# Worked Trials on a Minibinder for tRNA Pseudouridine Synthase B

The surface at stake is a broad patch, mostly loops, on tRNA pseudouridine synthase B from Eubacteriales. This enzyme makes a conserved pseudouridine in tRNA. The patch mixes greasy side chains with charged ones of both signs, and the binder, a small protein of 82 residues, lays three helices across it.

Target sequence: MINGVINVYKEPGFTSHDVVAKLRGILKQKKIGHMGTLDPNAVGVLPVCLGKATKLCDILSEKDKTYNATLLLGLDTDTQDTSGEVISKADTDSIMELSEDKVFETIKSYIGDYDQIPPMFSAIKIGGEKLYNLARRGEVIERPARHCRIIDITVTKMELPRVDLHVTCSKGTYIRTLCHDIGKDLGVGGCMEKLVRTKVERFSVEDSITLKQIEEFRDNNTLEDYITPVDEMLENYSKCMVSKGAEKLVYNGNIFTSGNTFLKMNHEDGQIVRVYTSEGEFIGLYKFNSEKQIYKPVKMFL

Starting binder sequence: RRFRFDDYSFFAFDLFEYILSRNIKLSSFEFDRLFDFFEDELDFDEREELYEAYDDLRENGYSDDGFKKLIRLLARILRRHR

Here is the predicted structure of the unmutated complex.
Amino acid sequence: MINGVINVYKEPGFTSHDVVAKLRGILKQKKIGHMGTLDPNAVGVLPVCLGKATKLCDILSEKDKTYNATLLLGLDTDTQDTSGEVISKADTDSIMELSEDKVFETIKSYIGDYDQIPPMFSAIKIGGEKLYNLARRGEVIERPARHCRIIDITVTKMELPRVDLHVTCSKGTYIRTLCHDIGKDLGVGGCMEKLVRTKVERFSVEDSITLKQIEEFRDNNTLEDYITPVDEMLENYSKCMVSKGAEKLVYNGNIFTSGNTFLKMNHEDGQIVRVYTSEGEFIGLYKFNSEKQIYKPVKMFL
Amino acid sequence: RRFRFDDYSFFAFDLFEYILSRNIKLSSFEFDRLFDFFEDELDFDEREELYEAYDDLRENGYSDDGFKKLIRLLARILRRHR
Repeated sequence: MINGVINVYKEPGFTSHDVVAKLRGILKQKKIGHMGTLDPNAVGVLPVCLGKATKLCDILSEKDKTYNATLLLGLDTDTQDTSGEVISKADTDSIMELSEDKVFETIKSYIGDYDQIPPMFSAIKIGGEKLYNLARRGEVIERPARHCRIIDITVTKMELPRVDLHVTCSKGTYIRTLCHDIGKDLGVGGCMEKLVRTKVERFSVEDSITLKQIEEFRDNNTLEDYITPVDEMLENYSKCMVSKGAEKLVYNGNIFTSGNTFLKMNHEDGQIVRVYTSEGEFIGLYKFNSEKQIYKPVKMFL
Repeated sequence: RRFRFDDYSFFAFDLFEYILSRNIKLSSFEFDRLFDFFEDELDFDEREELYEAYDDLRENGYSDDGFKKLIRLLARILRRHR
């Protein structure tokens, strides 16, 4: 079984789940998961957890994401991207009369705390019918905002009606809704035309590999070079090796004492450490209690 | 625990259960887009259970038993977050 995180480039036309399903066939293993959906029409970084690393998916899902997006001004759609039905379209003159300074200022004003109302109902169609037409009781319900944080936005290119954005944001941020809200504030409408996820955690789009490349690397026995080991993903925690006599304790997820460590350690109360056997096998994360001089399991990677 | 479902996540989850109770067949794209609205509220095991149940439903031709299994799974997951 292959264990670790692989930086997949998700191609257009695949769901994030489709990528996982194909990898199960390619790698001949079932224990594979991704850390958060990337829209089927979007491309870019999709970190995929393999084997024991699937316990890292929750940690990765919490991380900030970086995107390159194309904002198309003057077009408002029900999905808030160009795949949707047009709600309104501004006159070309209205768009071309926008001050570039006003566009920059409006976009920059989103840096910080930001509440979104994503287009849940209108973004999804079942059999050609919008979901809200299928809604349980047909009642109009005010949609609450979702809180998110825009860490940074830069405009990388402005050729109206198109504005290219580089956005770093918290989890759960909808870039298509950001595009919509910018267009609304500018008075001309807006939607998302293109989306590339360029970074999640340490994984950049430049270092990502396609499913086809994964097959090739599997076939030539070089795939291991593209897999980040589980314990390397946790390198912010220091190492702790247990003595040979304590190995059965940690293999069973049991508490061990400071007397069970291979070398004398000077850990602080509450410190989390990566625990290894004397042979160097990574076991999991343990938390030190200085009063009791014990290490208690936090998360096992067996 | 981080928190219970936010209002959008809860409504998306509830709408998903409604769609399934009507034996409406979701394509992989439709499932993925709806799942996106509440997946951040789920842990890895819960996400995996839902994906496996959906895959079984789809691969077995959207049987009535497949829909019931997925609906019961949704109910169990919601209880864990209440």

In the starting model, binder helix 1 lies over target residues M120, F121, P144 and R146. Helix 2 runs along T15, T37 and I124, and helix 3 meets R24, H17 and D58. Every structure and every binding outcome below is computed; nothing here has been measured.

Each trial applies its mutations to the template, the best design so far. If the prediction improves, the mutated design becomes the new template; otherwise the template stays as it is.

## 1. F11→Y / A12→M

Problem: Both positions sit on the binder's helix 1. F11 rests against M120, F121 and I141 of the target, while A12 only grazes M120. Relative to the template, would F11→Y / A12→M be expected to raise or lower binding to the target?

Solution: Neither; predicted binding stays about level, and the template is kept. Y11 still meets F121 and I141, reaches S122, L131 and A135, and hydrogen-bonds to the backbone of E139. M12 finds no lasting contact, and the whole binder settles differently. Tyrosine keeps the aromatic ring, which may be why little is lost.

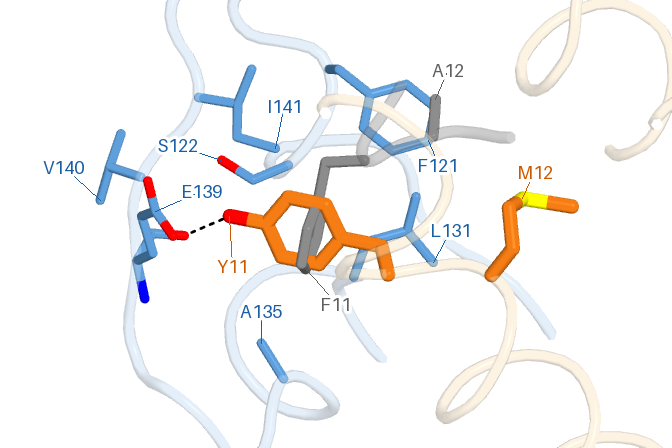
F11→Y / A12→M near target residues F121, L131, A135 and I141, with the old side chains in gray, the new ones in orange and the target in blue. In every panel, a dashed line is a polar contact in that particular model; a bond that most other predictions lack is treated as absent in the text.

## 2. E30→R / L34→I

Problem: On helix 2, E30 lies against the target's I126 and L34 against its I124. Could you be kind and say whether after E30→R / L34→I the binder is predicted to attach to the target better than before?

Solution: No, it is predicted to attach less well, and the template stays. The model of this variant is too uncertain for its contacts to be read. One mutation reverses a charge and the other only reshapes a greasy side chain, but nothing here shows which matters.

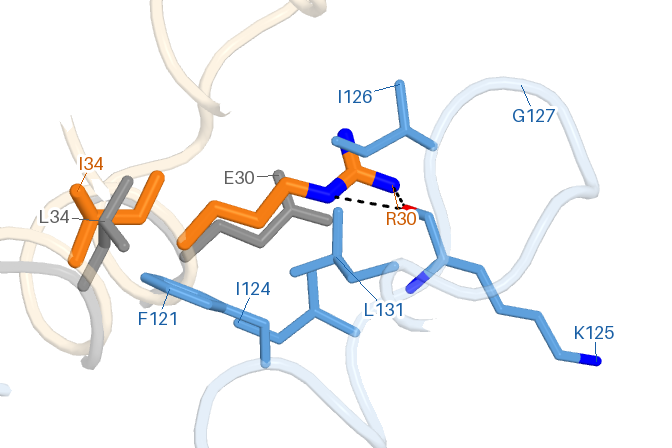
E30→R / L34→I near target residues F121, I124, K125 and I126.

## 3. Y8→H / D32→E

Problem: Y8, on helix 1, touches P118, M120, R143, P144 and R146 of the target. D32, on helix 2, touches only T15. Please excuse the basic question, but what does Y8→H / D32→E do to predicted affinity for the target?

Solution: Raises it, by a large margin, so both mutations are carried forward in a new template. H8 keeps P118, M120 and R146 and gains a hydrogen bond to Y174. E32 reaches T15, S16 and T37, and its side chain hydrogen-bonds to the backbone of S16 and H17. The added polar contacts probably help, though the trial cannot divide the credit between the two positions.

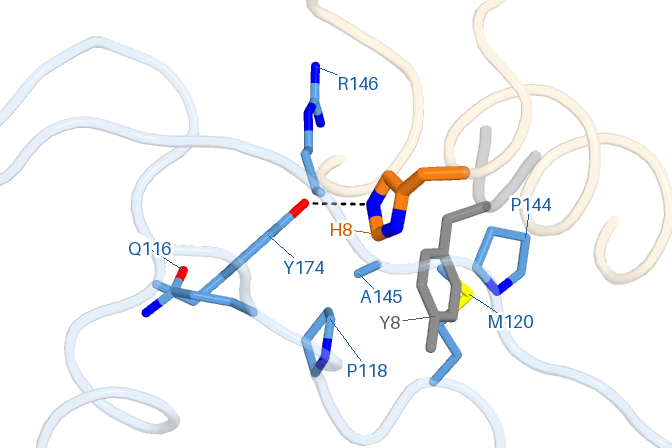
Y8→H near target residues P118, M120, R146 and Y174.

## 4. R47→Q / E48→N

Problem: On helix 3, R47 forms a salt bridge with the target's D58, and its neighbor E48 forms one with R24. Suppose someone swapped in R47→Q / E48→N. Would that be a predicted upgrade for binding?

Solution: No, a downgrade, and a large one by prediction; the template is unchanged. Q47 has no lasting partner, and N48 only brushes R24. Both new side chains are neutral, so neither can form a salt bridge, which likely accounts for much of the loss.

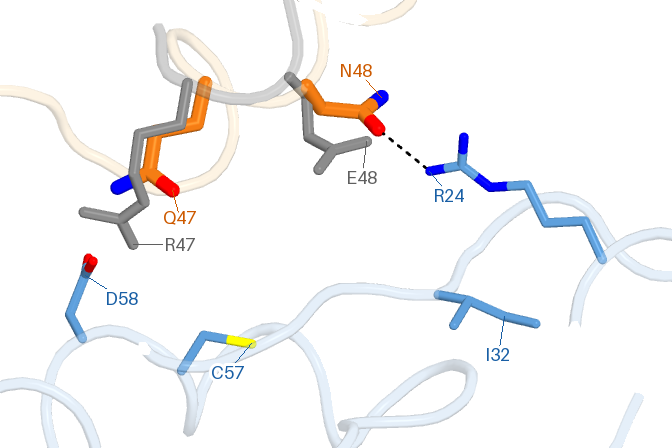
R47→Q / E48→N near target residues R24, I32, C57 and D58.

## 5. F37→M / Y51→V

Problem: F37, on helix 2, nestles among P118, M120 and Y174 of the target. Y51, on helix 3, lies on H17 and hydrogen-bonds to H34. Relative to the template, would F37→M / Y51→V be expected to raise or lower binding to the target?

Solution: Lower it, most likely, and by a lot; the template stays. M37 keeps Y174 and picks up F121 but leaves P118 and M120. V51 still covers H17, without the bond to H34. Each mutation removes an aromatic ring, a plausible cause, but their shares cannot be separated.

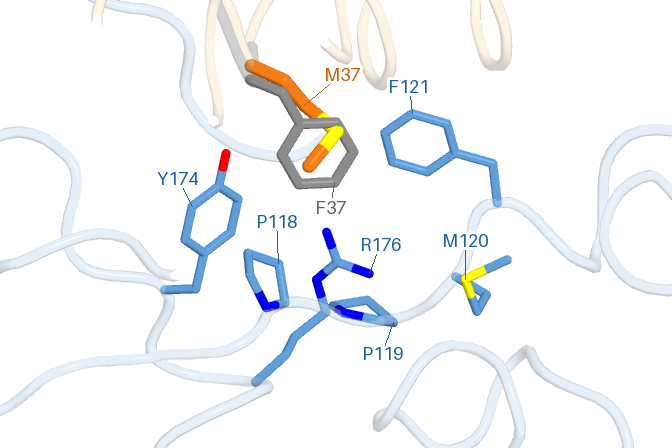
F37→M near target residues P118, M120, F121 and Y174.

## 6. E32→L / D55→S

Problem: E32, on helix 2, touches T15, S16 and T37 of the target and hydrogen-bonds to the backbone of S16 and H17. D55, on helix 3, hydrogen-bonds to H17. Could you be kind and say whether after E32→L / D55→S the binder is predicted to attach to the target better than before?

Solution: No, it is predicted to attach far less well, and the template is kept. L32 retains only T15, and S55 has no lasting contact. Leucine's side chain cannot form hydrogen bonds, so losing the pair at S16 and H17 probably hurts, perhaps together with the loss at D55.

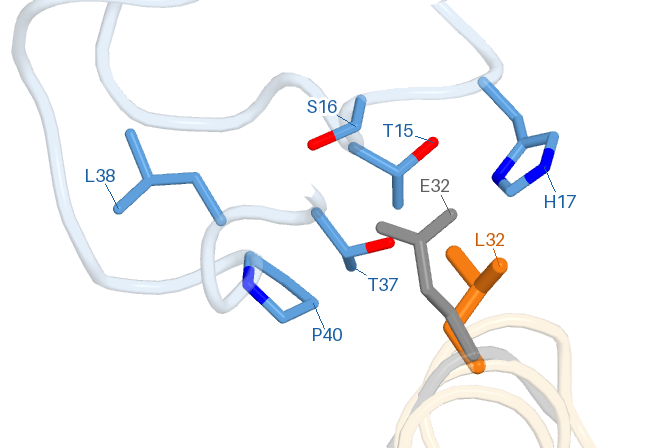
E32→L near target residues T15, S16, H17 and T37.

## 7. D40→E / L42→R

Problem: D40, at the end of helix 2, forms a salt bridge with the target's R146. L42, in the loop that follows, skims D58. Please excuse the basic question, but what does D40→E / L42→R do to predicted affinity for the target?

Solution: Reduces it, severely, so the template stands. The predicted placement is not reliable enough to list new contacts. Glutamate carries the same charge as aspartate, so charge alone does not explain a problem at position 40, and the cause remains open.

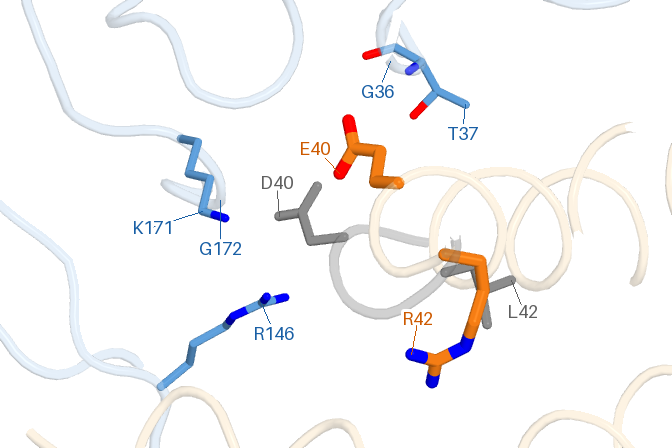
D40→E / L42→R near target residues T37, R146, K171 and G172.

## 8. A12→V / D43→Y

Problem: A12, on helix 1, sits against the target's M120. D43, in the loop before helix 3, just reaches D58. Suppose someone swapped in A12→V / D43→Y. Would that be a predicted upgrade for binding?

Solution: No, a downgrade, again a large one by prediction, and the template does not change. V12 actually touches more, meeting both M120 and F121, while Y43 holds nothing firmly. Nearby, D7 loses P144, H8 loses P118 and F11 loses R143. The bulkier valine may crowd its neighbors, but the contacts do not settle it.

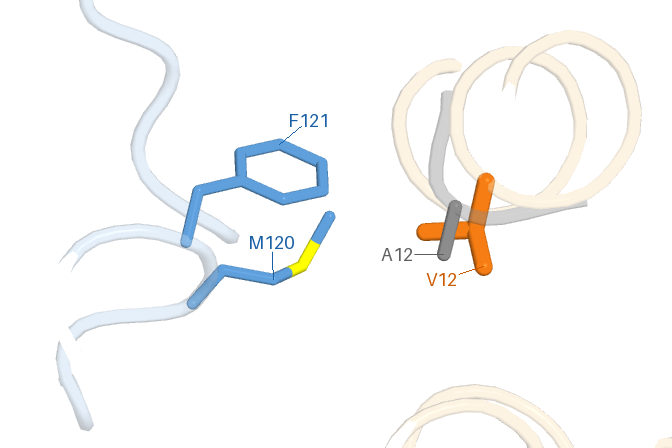
A12→V near target residues M120 and F121.

## 9. F11→N / L42→F

Problem: In the template, F11 on helix 1 touches M120, F121, R143 and P144 of the target, and L42 in the loop skims D58. Relative to the template, would F11→N / L42→F be expected to raise or lower binding to the target?

Solution: Lower it, most likely, and sharply; the template is retained. The model gives no trustworthy placement, so new contacts cannot be described. Asparagine is small and polar, and probably a poor substitute for an aromatic ring among greasy neighbors, though L42→F may contribute.

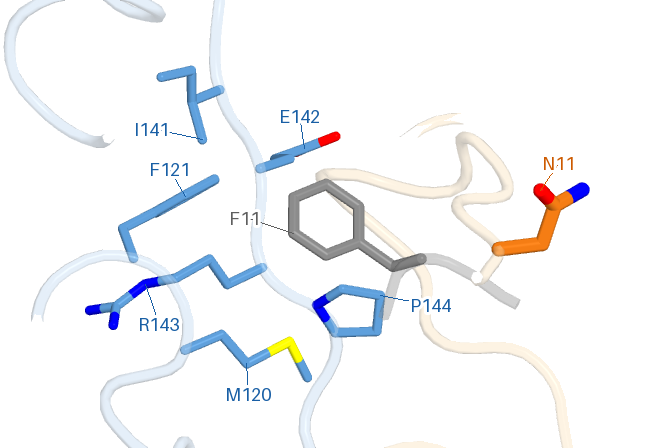
F11→N near target residues M120, F121, R143 and P144.

## 10. F11→H / L26→V

Problem: F11 again starts from M120, F121, R143 and P144 of the target. L26, in the loop between helices 1 and 2, brushes I124. Could you be kind and say whether after F11→H / L26→V the binder is predicted to attach to the target better than before?

Solution: No, it is predicted to attach much less well, and the template stays. H11 touches F121 and I141 but gives up M120, R143 and P144. V26 settles on I126. Histidine has a ring, but a more polar one than phenylalanine's, which likely suits this greasy spot less.

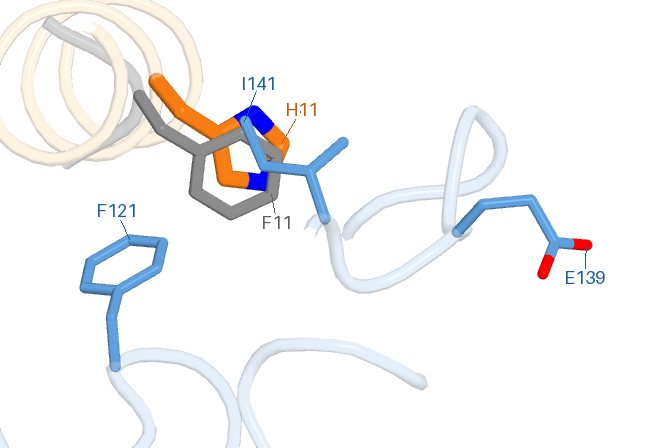
F11→H near target residues F121, E139 and I141.

## 11. Y18→L / R33→V

Problem: Y18, on helix 1, lies on the target's L131. R33, on helix 2, forms salt bridges with D39 and D81, although it also sits near the like-charged R176. Please excuse the basic question, but what does Y18→L / R33→V do to predicted affinity for the target?

Solution: Reduces it, by a wide margin, so neither mutation is kept. L18 moves to A135, and V33 touches I124 instead of the two acids. Losing a positive charge beside D39 and D81 probably costs more than relief from R176 returns, but Y18→L is not ruled out as a contributor.

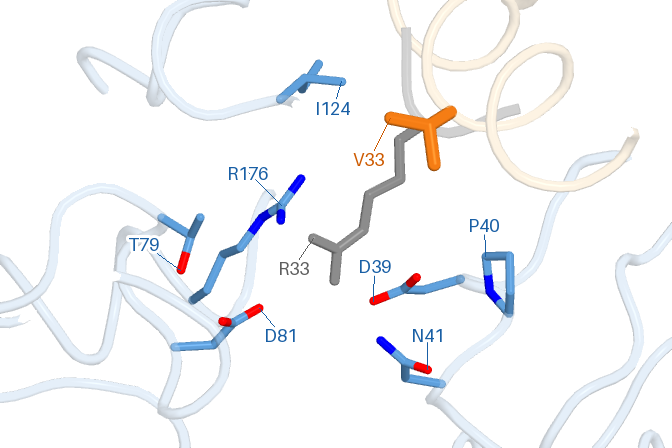
R33→V near target residues D39, D81, I124 and R176.

## 12. F11→Y / A12→K

Problem: F11 covers M120, F121, R143 and P144 of the target, and A12 beside it rests on M120. Suppose someone swapped in F11→Y / A12→K. Would that be a predicted upgrade for binding?

Solution: No, a downgrade, predicted to be large, and the template holds. Neither Y11 nor K12 keeps a lasting contact, and the binder shifts as a whole. F11→Y came out level beside A12→M in trial 1, so the charged lysine next to greasy M120 is the likelier culprit. That earlier trial used a different template, so this remains an inference.

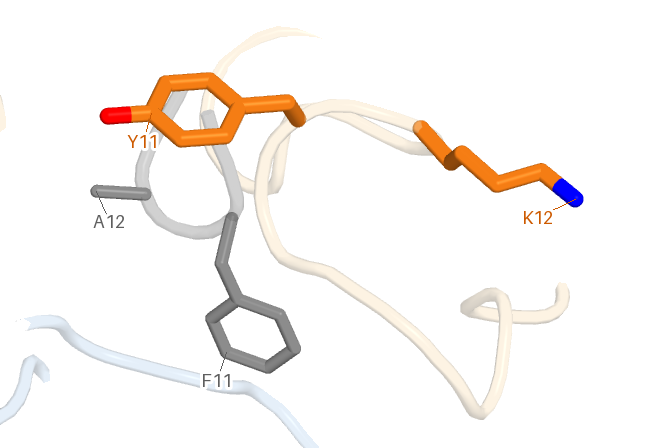
F11→Y / A12→K in the shifted pose, with no target residue close enough to be drawn.

## 13. E30→I / F37→G

Problem: On helix 2, E30 lies on the target's I124, and F37 touches P118, M120 and Y174. Relative to the template, would E30→I / F37→G be expected to raise or lower binding to the target?

Solution: Lower it, most likely, and by a large amount; the template stays. I30 keeps I124, but G37 does no more than graze R146, and the binder shifts. Glycine has no side chain to fill the place of the phenylalanine, the probable main loss.

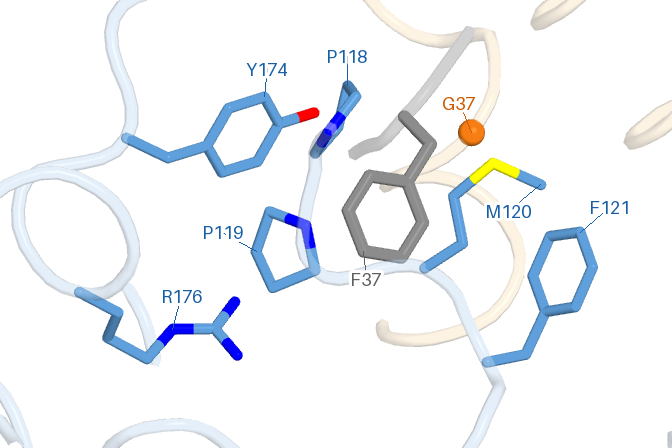
F37→G near target residues P118, M120, Y174 and R176.

## 14. I19→L / I24→V

Problem: I19, near the end of helix 1, touches I124 and L131 of the target. I24, in the loop, touches I126. Could you be kind and say whether after I19→L / I24→V the binder is predicted to attach to the target better than before?

Solution: No, about as before by prediction, so the template is unchanged. L19 keeps I124 and trades L131 for I126, while V24 stays on I126. Both mutations exchange one greasy side chain for another, which probably explains the small effect.

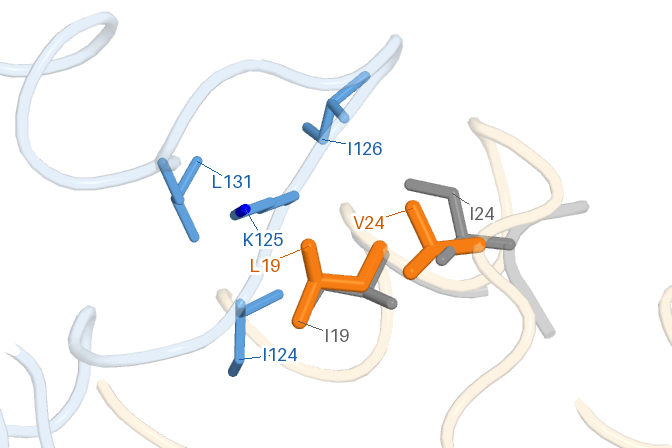
I19→L / I24→V near target residues I124, I126 and L131.

## 15. R33→L / E39→V

Problem: Helix 2 supplies both positions. R33 pairs with D39 and D81 of the target, near R176. E39 touches G36 and T37 and hydrogen-bonds to T37, both to its side chain and to its backbone. Please excuse the basic question, but what does R33→L / E39→V do to predicted affinity for the target?

Solution: Reduces it, plainly, and the template stays. L33 only skims D39 and I124, and V39 only skims T37. Two greasy side chains replace charged ones that had polar partners, a likely reason for the drop, with the shares unknown.

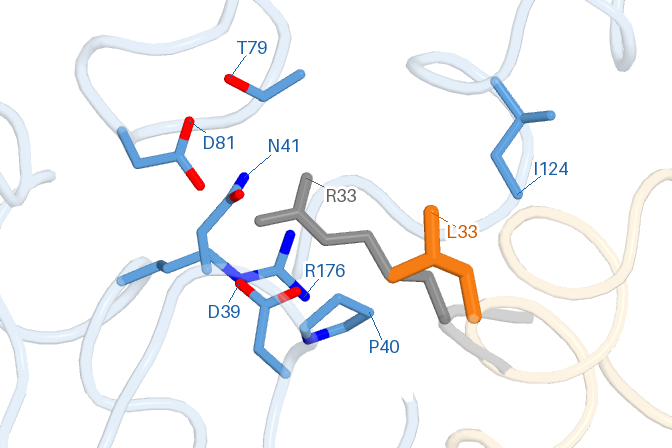
R33→L near target residues D39, D81, I124 and R176.

## 16. I19→L / Y51→F

Problem: I19, on helix 1, touches I124 and L131 of the target. Y51, on helix 3, lies on H17 and hydrogen-bonds to H34. Suppose someone swapped in I19→L / Y51→F. Would that be a predicted upgrade for binding?

Solution: No, a downgrade, a plain one by prediction, and the template is kept. L19 holds L131 but not I124; F51 holds H17 but loses the bond to H34. Since I19→L was part of a level result in trial 14, losing tyrosine's hydroxyl looks the likelier cause, though not a proven one.

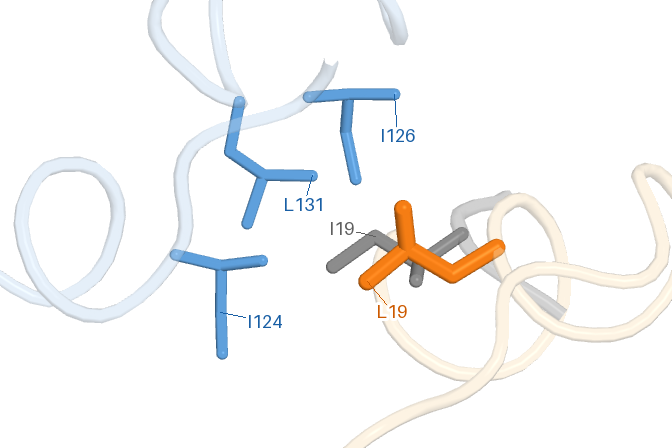
I19→L near target residues I124, I126 and L131.

## 17. E30→Q / D36→M

Problem: On helix 2, E30 lies on the target's I124, and D36 hydrogen-bonds to T37. Relative to the template, would E30→Q / D36→M be expected to raise or lower binding to the target?

Solution: Raise it, most likely, by a clear step, so both mutations enter the template. Q30 keeps I124 and adds a hydrogen bond from its side chain to the backbone of A123. M36 lies against T37 and D39. Removing a negative charge close to the acidic D39 may help, but the two mutations were not tested apart. The gain comes even though Y51 loses its bond to H34.

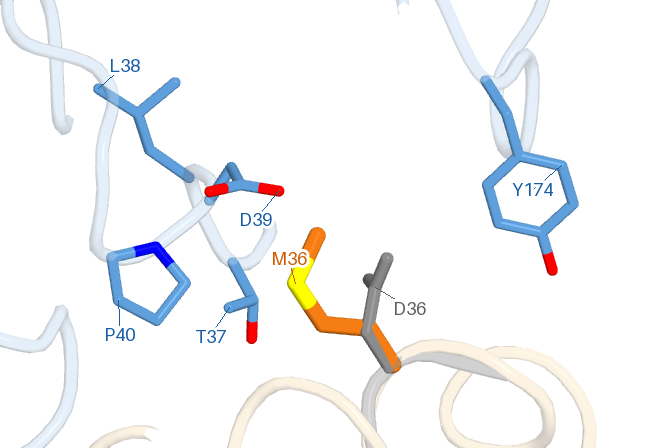
D36→M near target residues T37, D39, P40 and Y174.

## The final design and what this target wants

The best design carries Y8→H, E30→Q, D32→E and D36→M, and is predicted to bind far better than the start.

Final binder sequence: RRFRFDDHSFFAFDLFEYILSRNIKLSSFQFERLFMFFEDELDFDEREELYEAYDDLRENGYSDDGFKKLIRLLARILRRHR

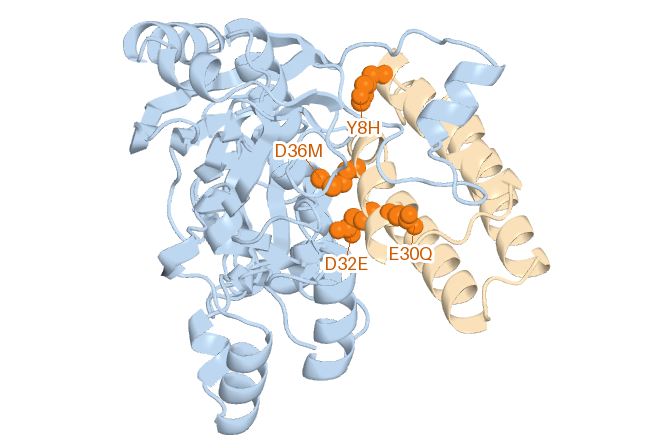
The whole final complex, with the target in pale blue, the binder in pale orange and the side chains that differ from the start as orange spheres.

On helix 1, the predictions favor an aromatic side chain at position 11, against the target's M120, F121 and P144. Phenylalanine is the safest choice; tyrosine came out level once and poorly once, with different partners. Position 12 seems best left as small alanine, and histidine at 8 belongs to a winning pair. Position 19 appears to tolerate a change between greasy side chains.

On helix 2, the predictions favor phenylalanine at 37, glutamate at 32 for the backbone of S16 and H17, arginine at 33 for D39 and D81, and glutamate at 39 for T37. Glutamine at 30 and methionine at 36 improved the design together, so neither can claim the gain alone. Aspartate at 40 pairs with R146, and its one replacement, made alongside another, fared badly.

On helix 3, the predictions favor arginine at 47 facing D58, glutamate at 48 facing R24, and tyrosine at 51 over H17. The bond from tyrosine to H34 is not essential, since the final design lacks it.

What to avoid, on these predictions, is neutral side chains at 47 and 48, greasy ones at 32, 33 and 39, and polar non-aromatic or glycine replacements where phenylalanine fills a greasy spot. Most of these mutations were tried in pairs, so each lesson is a strong hint, not an isolated result.